# Editing a nanobody against an Rrf2 family regulator

The target is a bacterial transcriptional regulator of the Rrf2 family.

Target sequence: MKYPTRLSDAVHIMAFIALNPVERLSSDKIAESIHTNPAYVRQLMSALRKAGLLLSTKGHPRPELARAPRDITLLAAYQALEGSKPLLHQDTHTNPACGVGVNIQLALRDCYDLVQAQAEEAMRRITLQEILDRYAAKLAASQGSLCVQDKHQEQTPDKAPASSPASSPDGSA

Starting nanobody: EVQLVESGGGLVQTGDSLRLSCAASGSTFTFLYMAWFRQAPGKQRELVARVINDYDIGYADFAKVRFTISRDTAKQTVYLQMSSLRPEDTAVYYCAVFENWDAYWGQGTQVTVSS

Predicted starting complex, target first:
Amino acid sequence: MKYPTRLSDAVHIMAFIALNPVERLSSDKIAESIHTNPAYVRQLMSALRKAGLLLSTKGHPRPELARAPRDITLLAAYQALEGSKPLLHQDTHTNPACGVGVNIQLALRDCYDLVQAQAEEAMRRITLQEILDRYAAKLAASQGSLCVQDKHQEQTPDKAPASSPASSPDGSA
Amino acid sequence: EVQLVESGGGLVQTGDSLRLSCAASGSTFTFLYMAWFRQAPGKQRELVARVINDYDIGYADFAKVRFTISRDTAKQTVYLQMSSLRPEDTAVYYCAVFENWDAYWGQGTQVTVSS
């Protein structure tokens, strides 16, 4: 079983744009950050532009957010990529001659609609800013979270050792 | 190489104000995400305030009323104005900047608030 990654990739793209100056952004740099190809990044960015989450950049490969991170919801990103597609898919292959089978599918659809509504409400409350703040908090926790066995080694402002948790490979958490 | 120099900490009384500053250097770009964190003894580092660009400002709940973050983009300096200080504000205060998914931290400045 695999999860769709389009929403996560879109959030990653927008977060990267929020953390880096326009002069440093390109589809290649963003694709490197999420370990994918630039053509896919451009497809996602096109969807985000059409949804009004990224500005149209005149002749430049340097994207900009169209709204402040606090005004970009997870729901808006989800809708930009999936449109009206639900998170839960119902098996619609049923025996139409069976009233019990039809009524069970109708009841299940009602339940799936309830789950979808709650998921959308939760996504509406989550913003890109909250995701960025949670990211920053996780980096901070990595810096000072371990009292057991952890010793904060001597470090200089130059940060010559690999003591920066922000440079953690895949775990930027 | 990114370097951060914090200043402005010290020992103060309950109700006093302090202004912390942090100058960032070592990048050819303006840092977009600048923040203040604090760490009390035995606790994890926690966000106090952050600014993205010049306009996206946020605060932890304990800081919303009493603290103000600001930045001078030309100097690449971020400030934290702390008012109405309380003993529970006693901590080492760290500034942080974020670039390319990396966080860069200062050495911290001690703020001690006596009753």
């Amino acid at each position: 079983m695999k999860y769709p990654t389009r929403l996560s990739d879109a959030v990653h793209i927008m977060a990267f744009i929020a953390l880096n100056p326009v002069e440093r952004l390109s589809s290649d740099k963003i694709a490197e950050s999420i370990h994918t190809n630039p053509a896919y990044v451009r497809q996602l960015m096109s969807a985000l532009r059409k949804a009004g989450l990224l500005l149209s950049t005149k002749g430049h490969p340097r994207p900009e957010l169209a709204r402040a991170p606090r005004d970009i919801t997870l729901l808006a990103a989800y809708q930009a990529l999936e449109g009206s597609k639900p998170l839960l898919h119902q098996d619609t292959h049923t025996n139409p001659a069976c009233g019990v089978g039809v009524n069970i599918q109708l009841a299940l659809r009602d339940c799936y609609d309830l789950v979808q509504a709650q998921a959308e409400e939760a996504m509406r409350r989550i913003t890109l800013q909250e995701i960025l703040d949670r990211y920053a908090a996780k980096l901070a926790a990595s810096q000072g979270s371990l009292c057991v066995q952890d010793k904060h080694q001597e470090q200089t402002p130059d940060k010559a050792p690999a003591s920066s948790p922000a440079s953690s490979p895949d775990g930027s958490a | 190489e990114v370097q951060l120099v914090e200043s402005g900490g010290g020992l103060v009384q309950t109700g006093d104000s302090l202004r912390l500053s942090c100058a960032a250097s070592g990048s050819t770009f303006t840092f977009l995400y600048m923040a203040w964190f604090r760490q009390a003894p035995g606790k994890q580092r926690e966000l106090v305030a952050r600014v993205i660009n010049d306009y996206d400002i946020g605060y932890a709940d304990f800081a919303k009323v009493r603290f103000t973050i600001s930045r001078d983009t030309a100097k690449q300096t971020v400030y934290l104005q702390m008012s109405s200080l309380r003993p529970e504000d006693t901590a080492v205060y760290y500034c942080a900047v974020f670039e390319n998914w990396d966080a860069y931290w200062g050495q911290g400045t001690q703020v001690t608030v006596s009753s």

The site is mostly helical. Its hydrophobic residues include Phe16, Leu19, Leu132 and Tyr135, and its charged residues include Arg24, Arg70 and Asp133. Numbering runs sequentially along each chain, without an antibody scheme. Every structure and change in binding here is predicted, not measured.

## Asn100 to Asp

Is a gain, a loss or no change predicted from Asn100 to Asp in CDR3? A large gain, and this variant becomes the current lead.

Asp keeps the backbone hydrogen bond to target Asn20 and adds packing and a salt bridge with target Arg24. The negative charge probably suits this basic neighbourhood. The pose also shifts, bringing binder Thr30 against target Val22 and breaking binder Tyr33's hydrogen bond to target Asp133.

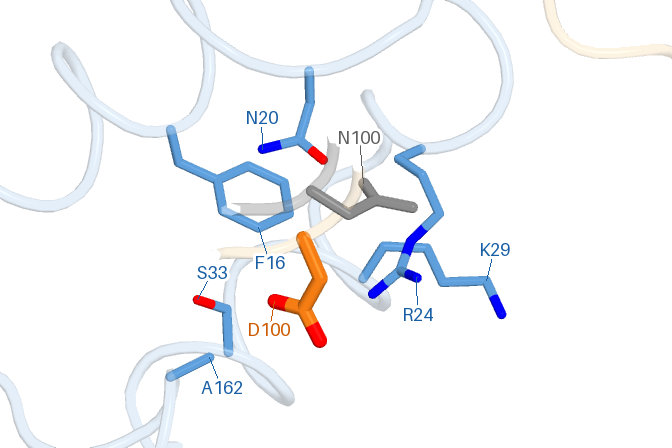
Asn100 (gray) to Asp (orange), with target residues including Asn20, Arg24 and Lys29 in blue. The close-ups each come from a single predicted structure, whose polar contacts are dashed; a bond that most other predictions lack is treated as absent in the text.

## Thr28 to Ile

Is the Thr28 to Ile variant predicted to bind worse than the current lead? Yes, far worse.

This CDR1 threonine only grazes target Glu23, and Ile finds no lasting partner, so direct contacts explain little. The cost may come from a shifted pose, in which binder Thr30 loses backbone hydrogen bonds with target Val22 and Glu23.

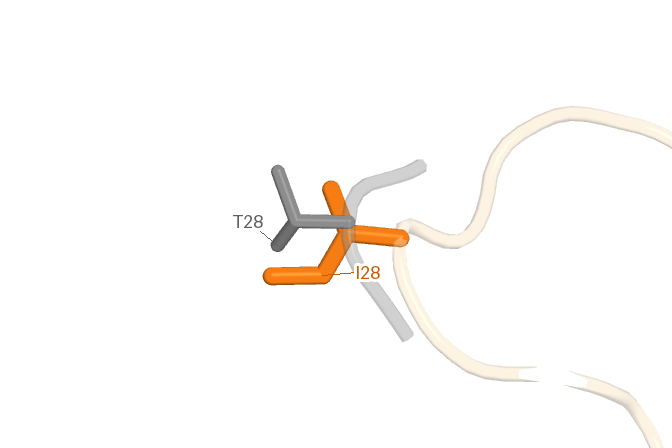
Thr28 to Ile, with no target residue close enough to draw.

## Thr30 to Ile

For predicted binding, is Thr30 to Ile an upgrade or a downgrade? A steep downgrade.

In CDR1, Thr30 rests against target Val22 and hydrogen-bonds with its backbone and with Glu23. Ile gives all this up and merely brushes target Pro21. A bulkier side chain without a hydroxyl seems to fit poorly here.

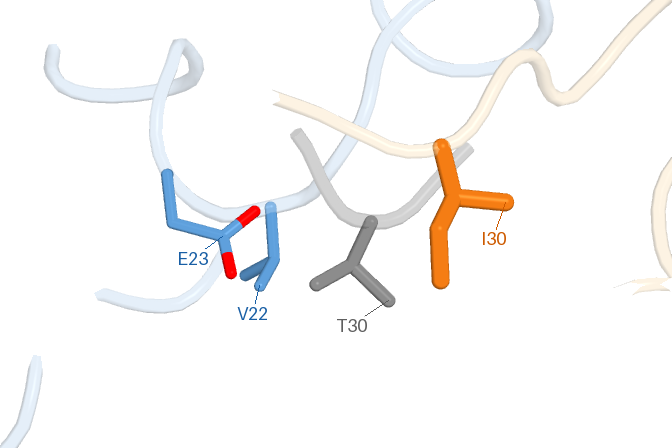
Thr30 to Ile, beside target Val22 and Glu23.

## Trp101 to Ser

Does Trp101 to Ser make the modelled association less stable? Yes, much less stable.

From CDR3, Trp101 lies against target Ala15, Phe16, Leu19 and Tyr135 and hydrogen-bonds to Ser33. The variant cannot be placed reliably, probably because small, polar serine cannot cover this hydrophobic patch.

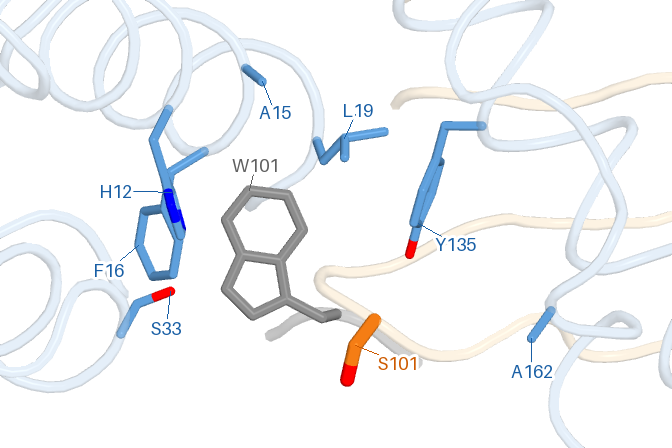
Trp101 to Ser, with target residues including Phe16, Leu19 and Tyr135.

## Ile52 to Met

How does Ile52 to Met affect the computed favourability of binding? It goes up, and the edit joins Asp100 in the current lead.

Both residues touch target Ala18 from CDR2, but Met also reaches Gln129, so its length may help. As the pose shifts, binder Tyr33 meets target Leu132 and regains its bond to Asp133. Binder Thr30 loses its backbone bonds with target Val22 and Glu23, which are evidently dispensable in this pose.

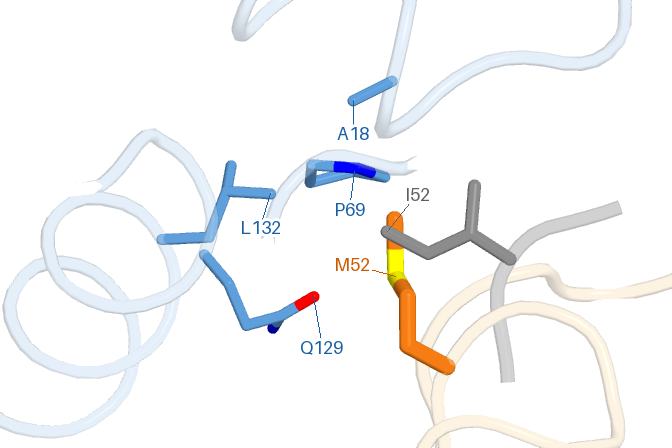
Ile52 to Met, with target Ala18, Pro69, Gln129 and Leu132.

## Tyr33 to Met

Should we expect a gain, a loss or no change from Tyr33 to Met? A large predicted loss.

Tyr33, in CDR1, nestles against target Leu19, Leu132 and Ala136 while hydrogen-bonding to Asp133. With Met, no dependable pose emerges. Hydrophobic character alone appears insufficient.

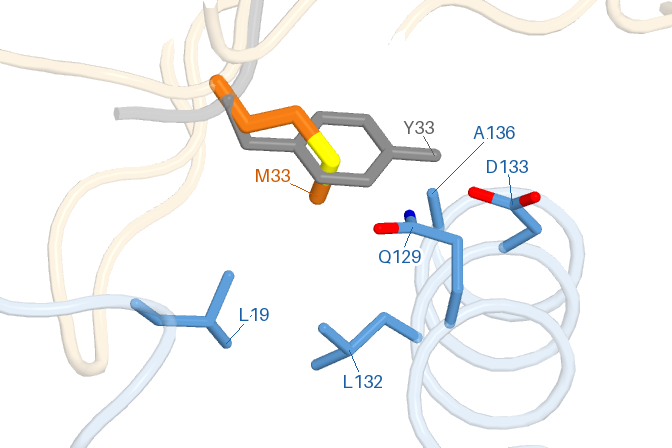
Tyr33 to Met, overlaid on the earlier pose near target Leu19, Leu132 and Asp133.

## Tyr33 to Lys

Is the Tyr33 to Lys variant expected to bind worse than the current lead? Yes, by a wide margin.

Lysine could in principle pair with target Asp133, but the variant's placement is too uncertain to show this. A positive charge apparently cannot make up for the ring's packing.

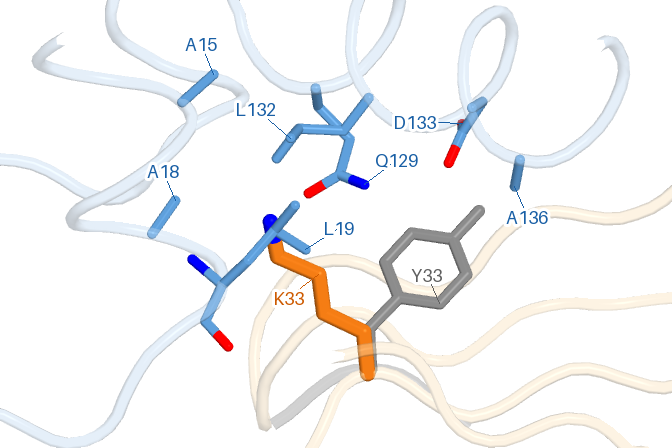
Tyr33 to Lys, overlaid on the earlier pose near target Leu19, Asp133 and Ala136.

## Trp101 to Leu

Is Trp101 to Leu an upgrade or a downgrade for modelled binding? Neither; it is a sideways move, and Trp stays.

Leu keeps contact with target Ala15, Phe16 and Tyr135 and adds His12, while losing Leu19 and the Ser33 hydrogen bond. Binder Leu32 and Phe98 pick up contact with target Leu19. Set beside serine, this suggests that hydrophobic coverage matters more than the indole itself.

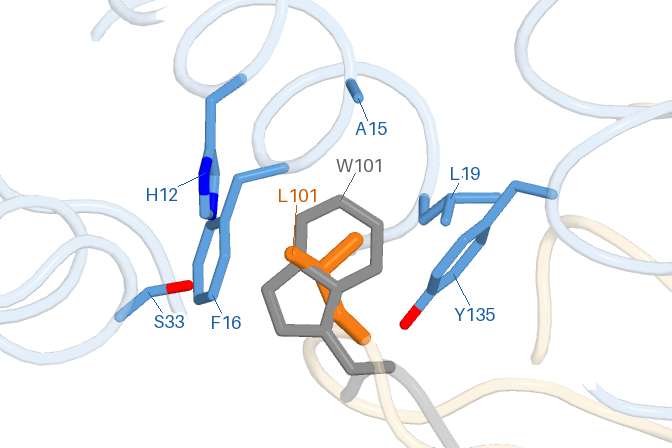
Trp101 to Leu, with target residues including His12, Ala15, Phe16 and Tyr135.

## Met52 to Tyr

Does Met52 to Tyr destabilise the predicted complex? No, stability is about the same, so Met remains.

Tyr preserves the contacts with target Ala18 and Gln129, adds Pro69 and hydrogen-bonds to the Ala18 backbone. The contacts do not explain why these additions bring no benefit.

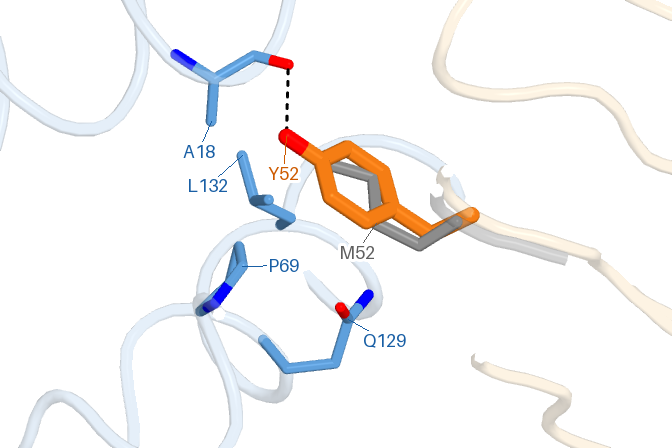
Met52 to Tyr, with target Ala18, Pro69, Gln129 and Leu132.

## Tyr55 to Ile

What does Tyr55 to Ile do to the computed favourability of binding? Very little, and Tyr is kept.

This CDR2 tyrosine only skims target Ala68, and Ile makes no persistent contact, so there is probably little to lose.

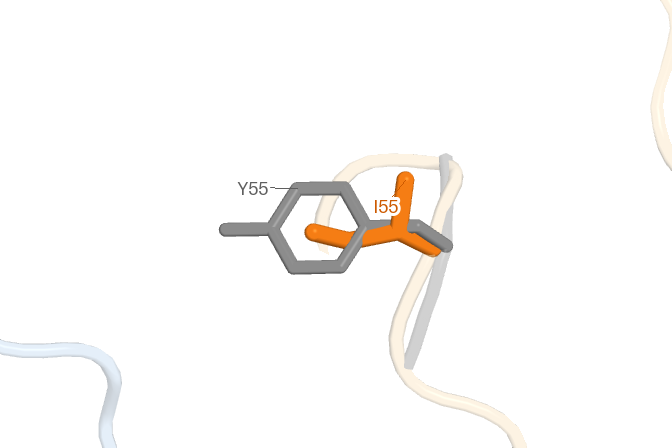
Tyr55 to Ile, with the old binder overlaid on the new pose and no target residue near enough to draw.

## Glu99 to Ser

Gain, loss or no change in predicted binding from Glu99 to Ser? No appreciable change, and Glu stays.

This CDR3 position trades a salt bridge with target Arg24 for a hydrogen bond to target Asn20. The pose shifts, and binder Asp100, which in the current lead no longer pairs with that arginine, takes over the bridge and plausibly compensates.

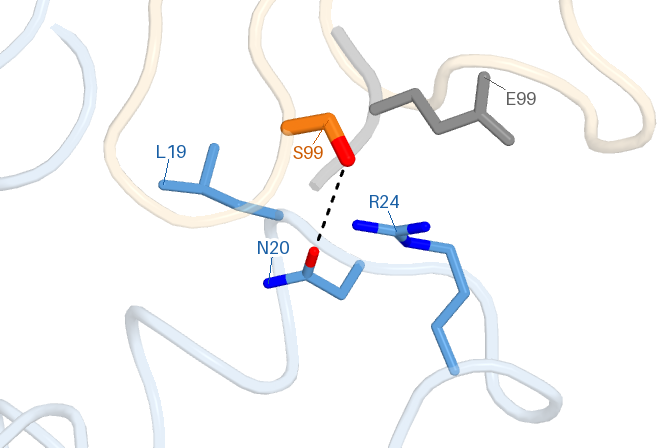
Glu99 to Ser, with target Leu19, Asn20 and Arg24.

## Tyr33 to Glu

Is the Tyr33 to Glu variant a weaker predicted binder than the current lead? Yes, far weaker.

Its pose is unresolved. Glu would put a negative charge beside target Asp133 and the leucines that the ring covers, so repulsion may compound lost packing.

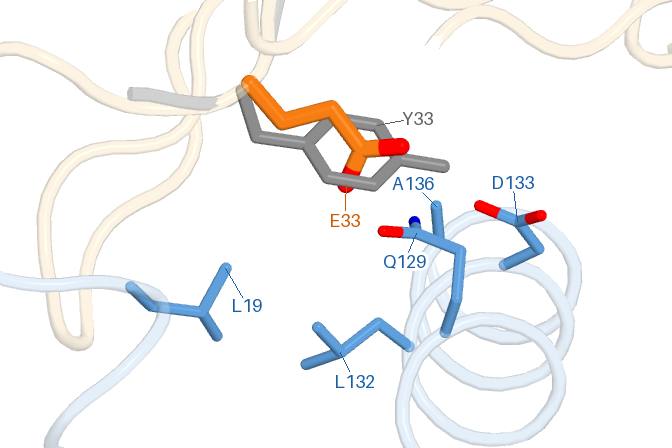
Tyr33 to Glu, overlaid on the earlier pose near target Leu19, Leu132 and Asp133.

## Asp56 to Leu

For expected binding, is Asp56 to Leu an upgrade or a downgrade? A downgrade.

Asp56, in CDR2, forms a salt bridge with target Arg70. Leu spreads across target Ala68, Pro69 and Arg70 but cannot pair with the charge. The wider packing seemingly fails to repay the lost bridge.

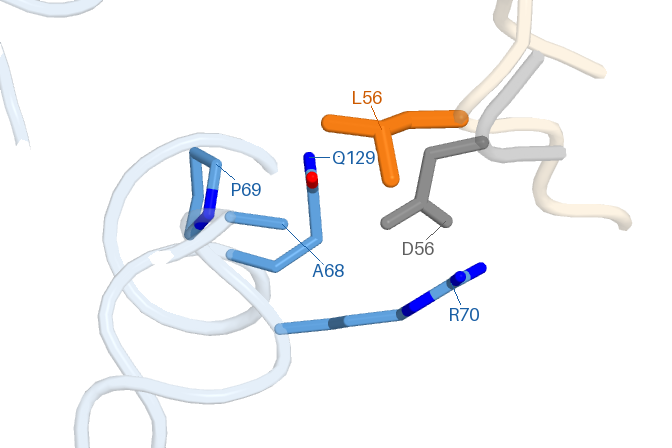
Asp56 to Leu, with target Ala68, Pro69, Arg70 and Gln129.

## Tyr33 to Leu

Does Tyr33 to Leu make the computed association less stable? Yes, greatly.

No trustworthy pose results. Leucine is chemically suited to target Leu19 and Leu132, but probably lacks the reach and flat shape to replace tyrosine, and it offers target Asp133 no hydroxyl.

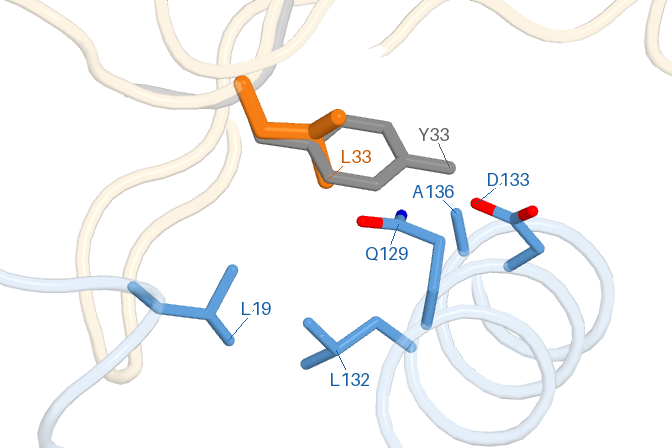
Tyr33 to Leu, overlaid on the earlier pose near target Leu19, Leu132 and Asp133.

## Tyr33 to Asp

How does the predicted favourability of binding respond to Tyr33 to Asp? It falls sharply.

The variant cannot be positioned with confidence. A short acid would presumably forfeit the ring's hydrophobic contacts and could repel target Asp133.

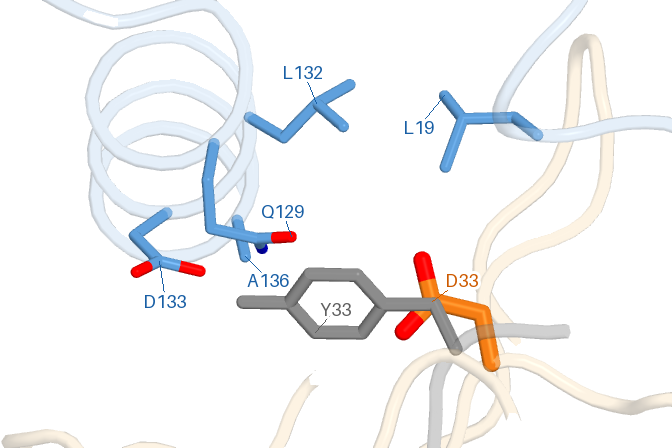
Tyr33 to Asp, overlaid on the earlier pose near target Leu19, Leu132 and Asp133.

## Leu32 to Pro

Does Leu32 to Pro bring a gain, a loss or no change in modelled binding? A gain, and the edit is carried into the current lead.

In CDR1, Leu32 touches target Asn20, whereas Pro fits against Leu19, Asn20 and Pro21. Binder Met52 also gains contact with target Pro69 and Leu132. Proline's rigid ring may hold the binder loop in a shape that matches this surface.

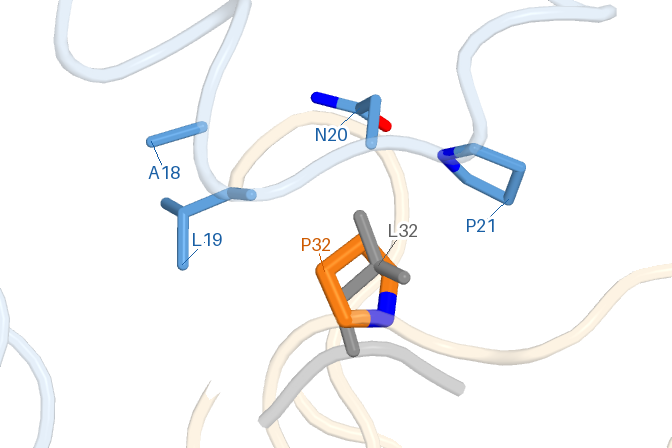
Leu32 to Pro, with target Ala18, Leu19, Asn20 and Pro21.

## Thr30 to Ser

Is the Thr30 to Ser variant predicted to bind worse than the current lead? No, they are comparable, and Thr stays.

In this pose, either residue only grazes target Pro21. Unlike Ile, serine stays small and polar, though the two edits are made in different leads.

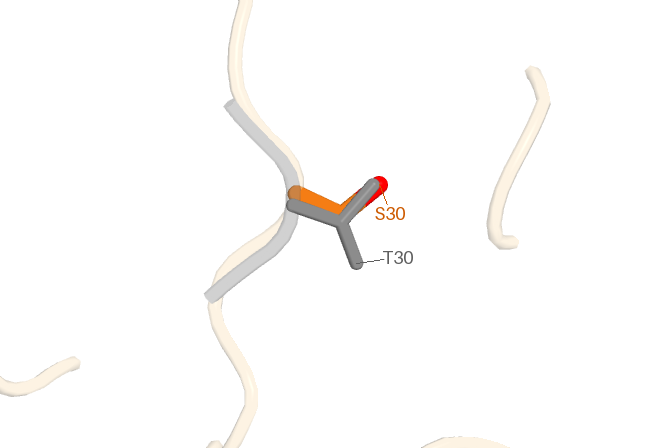
Thr30 to Ser, with the old binder overlaid on the new pose and no target residue near enough to draw.

## Asn100 to Asp, Ile52 to Met and Leu32 to Pro together

The best design carries these three edits. It is predicted to bind far better than the starting nanobody, and its interface is modelled with confidence.

Final sequence: EVQLVESGGGLVQTGDSLRLSCAASGSTFTFPYMAWFRQAPGKQRELVARVMNDYDIGYADFAKVRFTISRDTAKQTVYLQMSSLRPEDTAVYYCAVFEDWDAYWGQGTQVTVSS

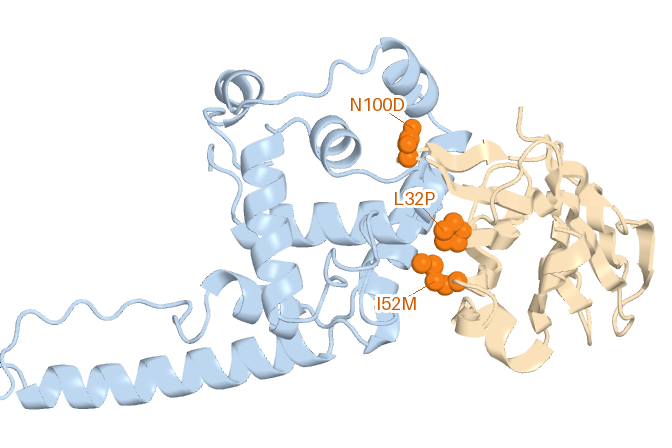
The final complex, with the target pale blue, the binder pale orange and the edited side chains as orange spheres.

What does this target want from a binder? The predictions favour covering its hydrophobic surface with tyrosine at binder position 33 and a sizeable nonpolar residue, Trp or Leu, at 101. Around these, they favour proline at 32 and a long side chain, Met or Tyr, at 52. Acids suit position 56, facing target Arg70, and position 100, which pairs with target Lys29 in the final model. Binder Arg50 bridges to target Asp133, and binder Phe37, Phe98 and Trp105 add packing, but no variant tests them.

Binder positions 55 and 99 appear more forgiving. The predictions disfavour Ile at 28 or 30, Ser at 101, Leu at 56 and every replacement tried for Tyr33, although other aromatic residues there remain untested.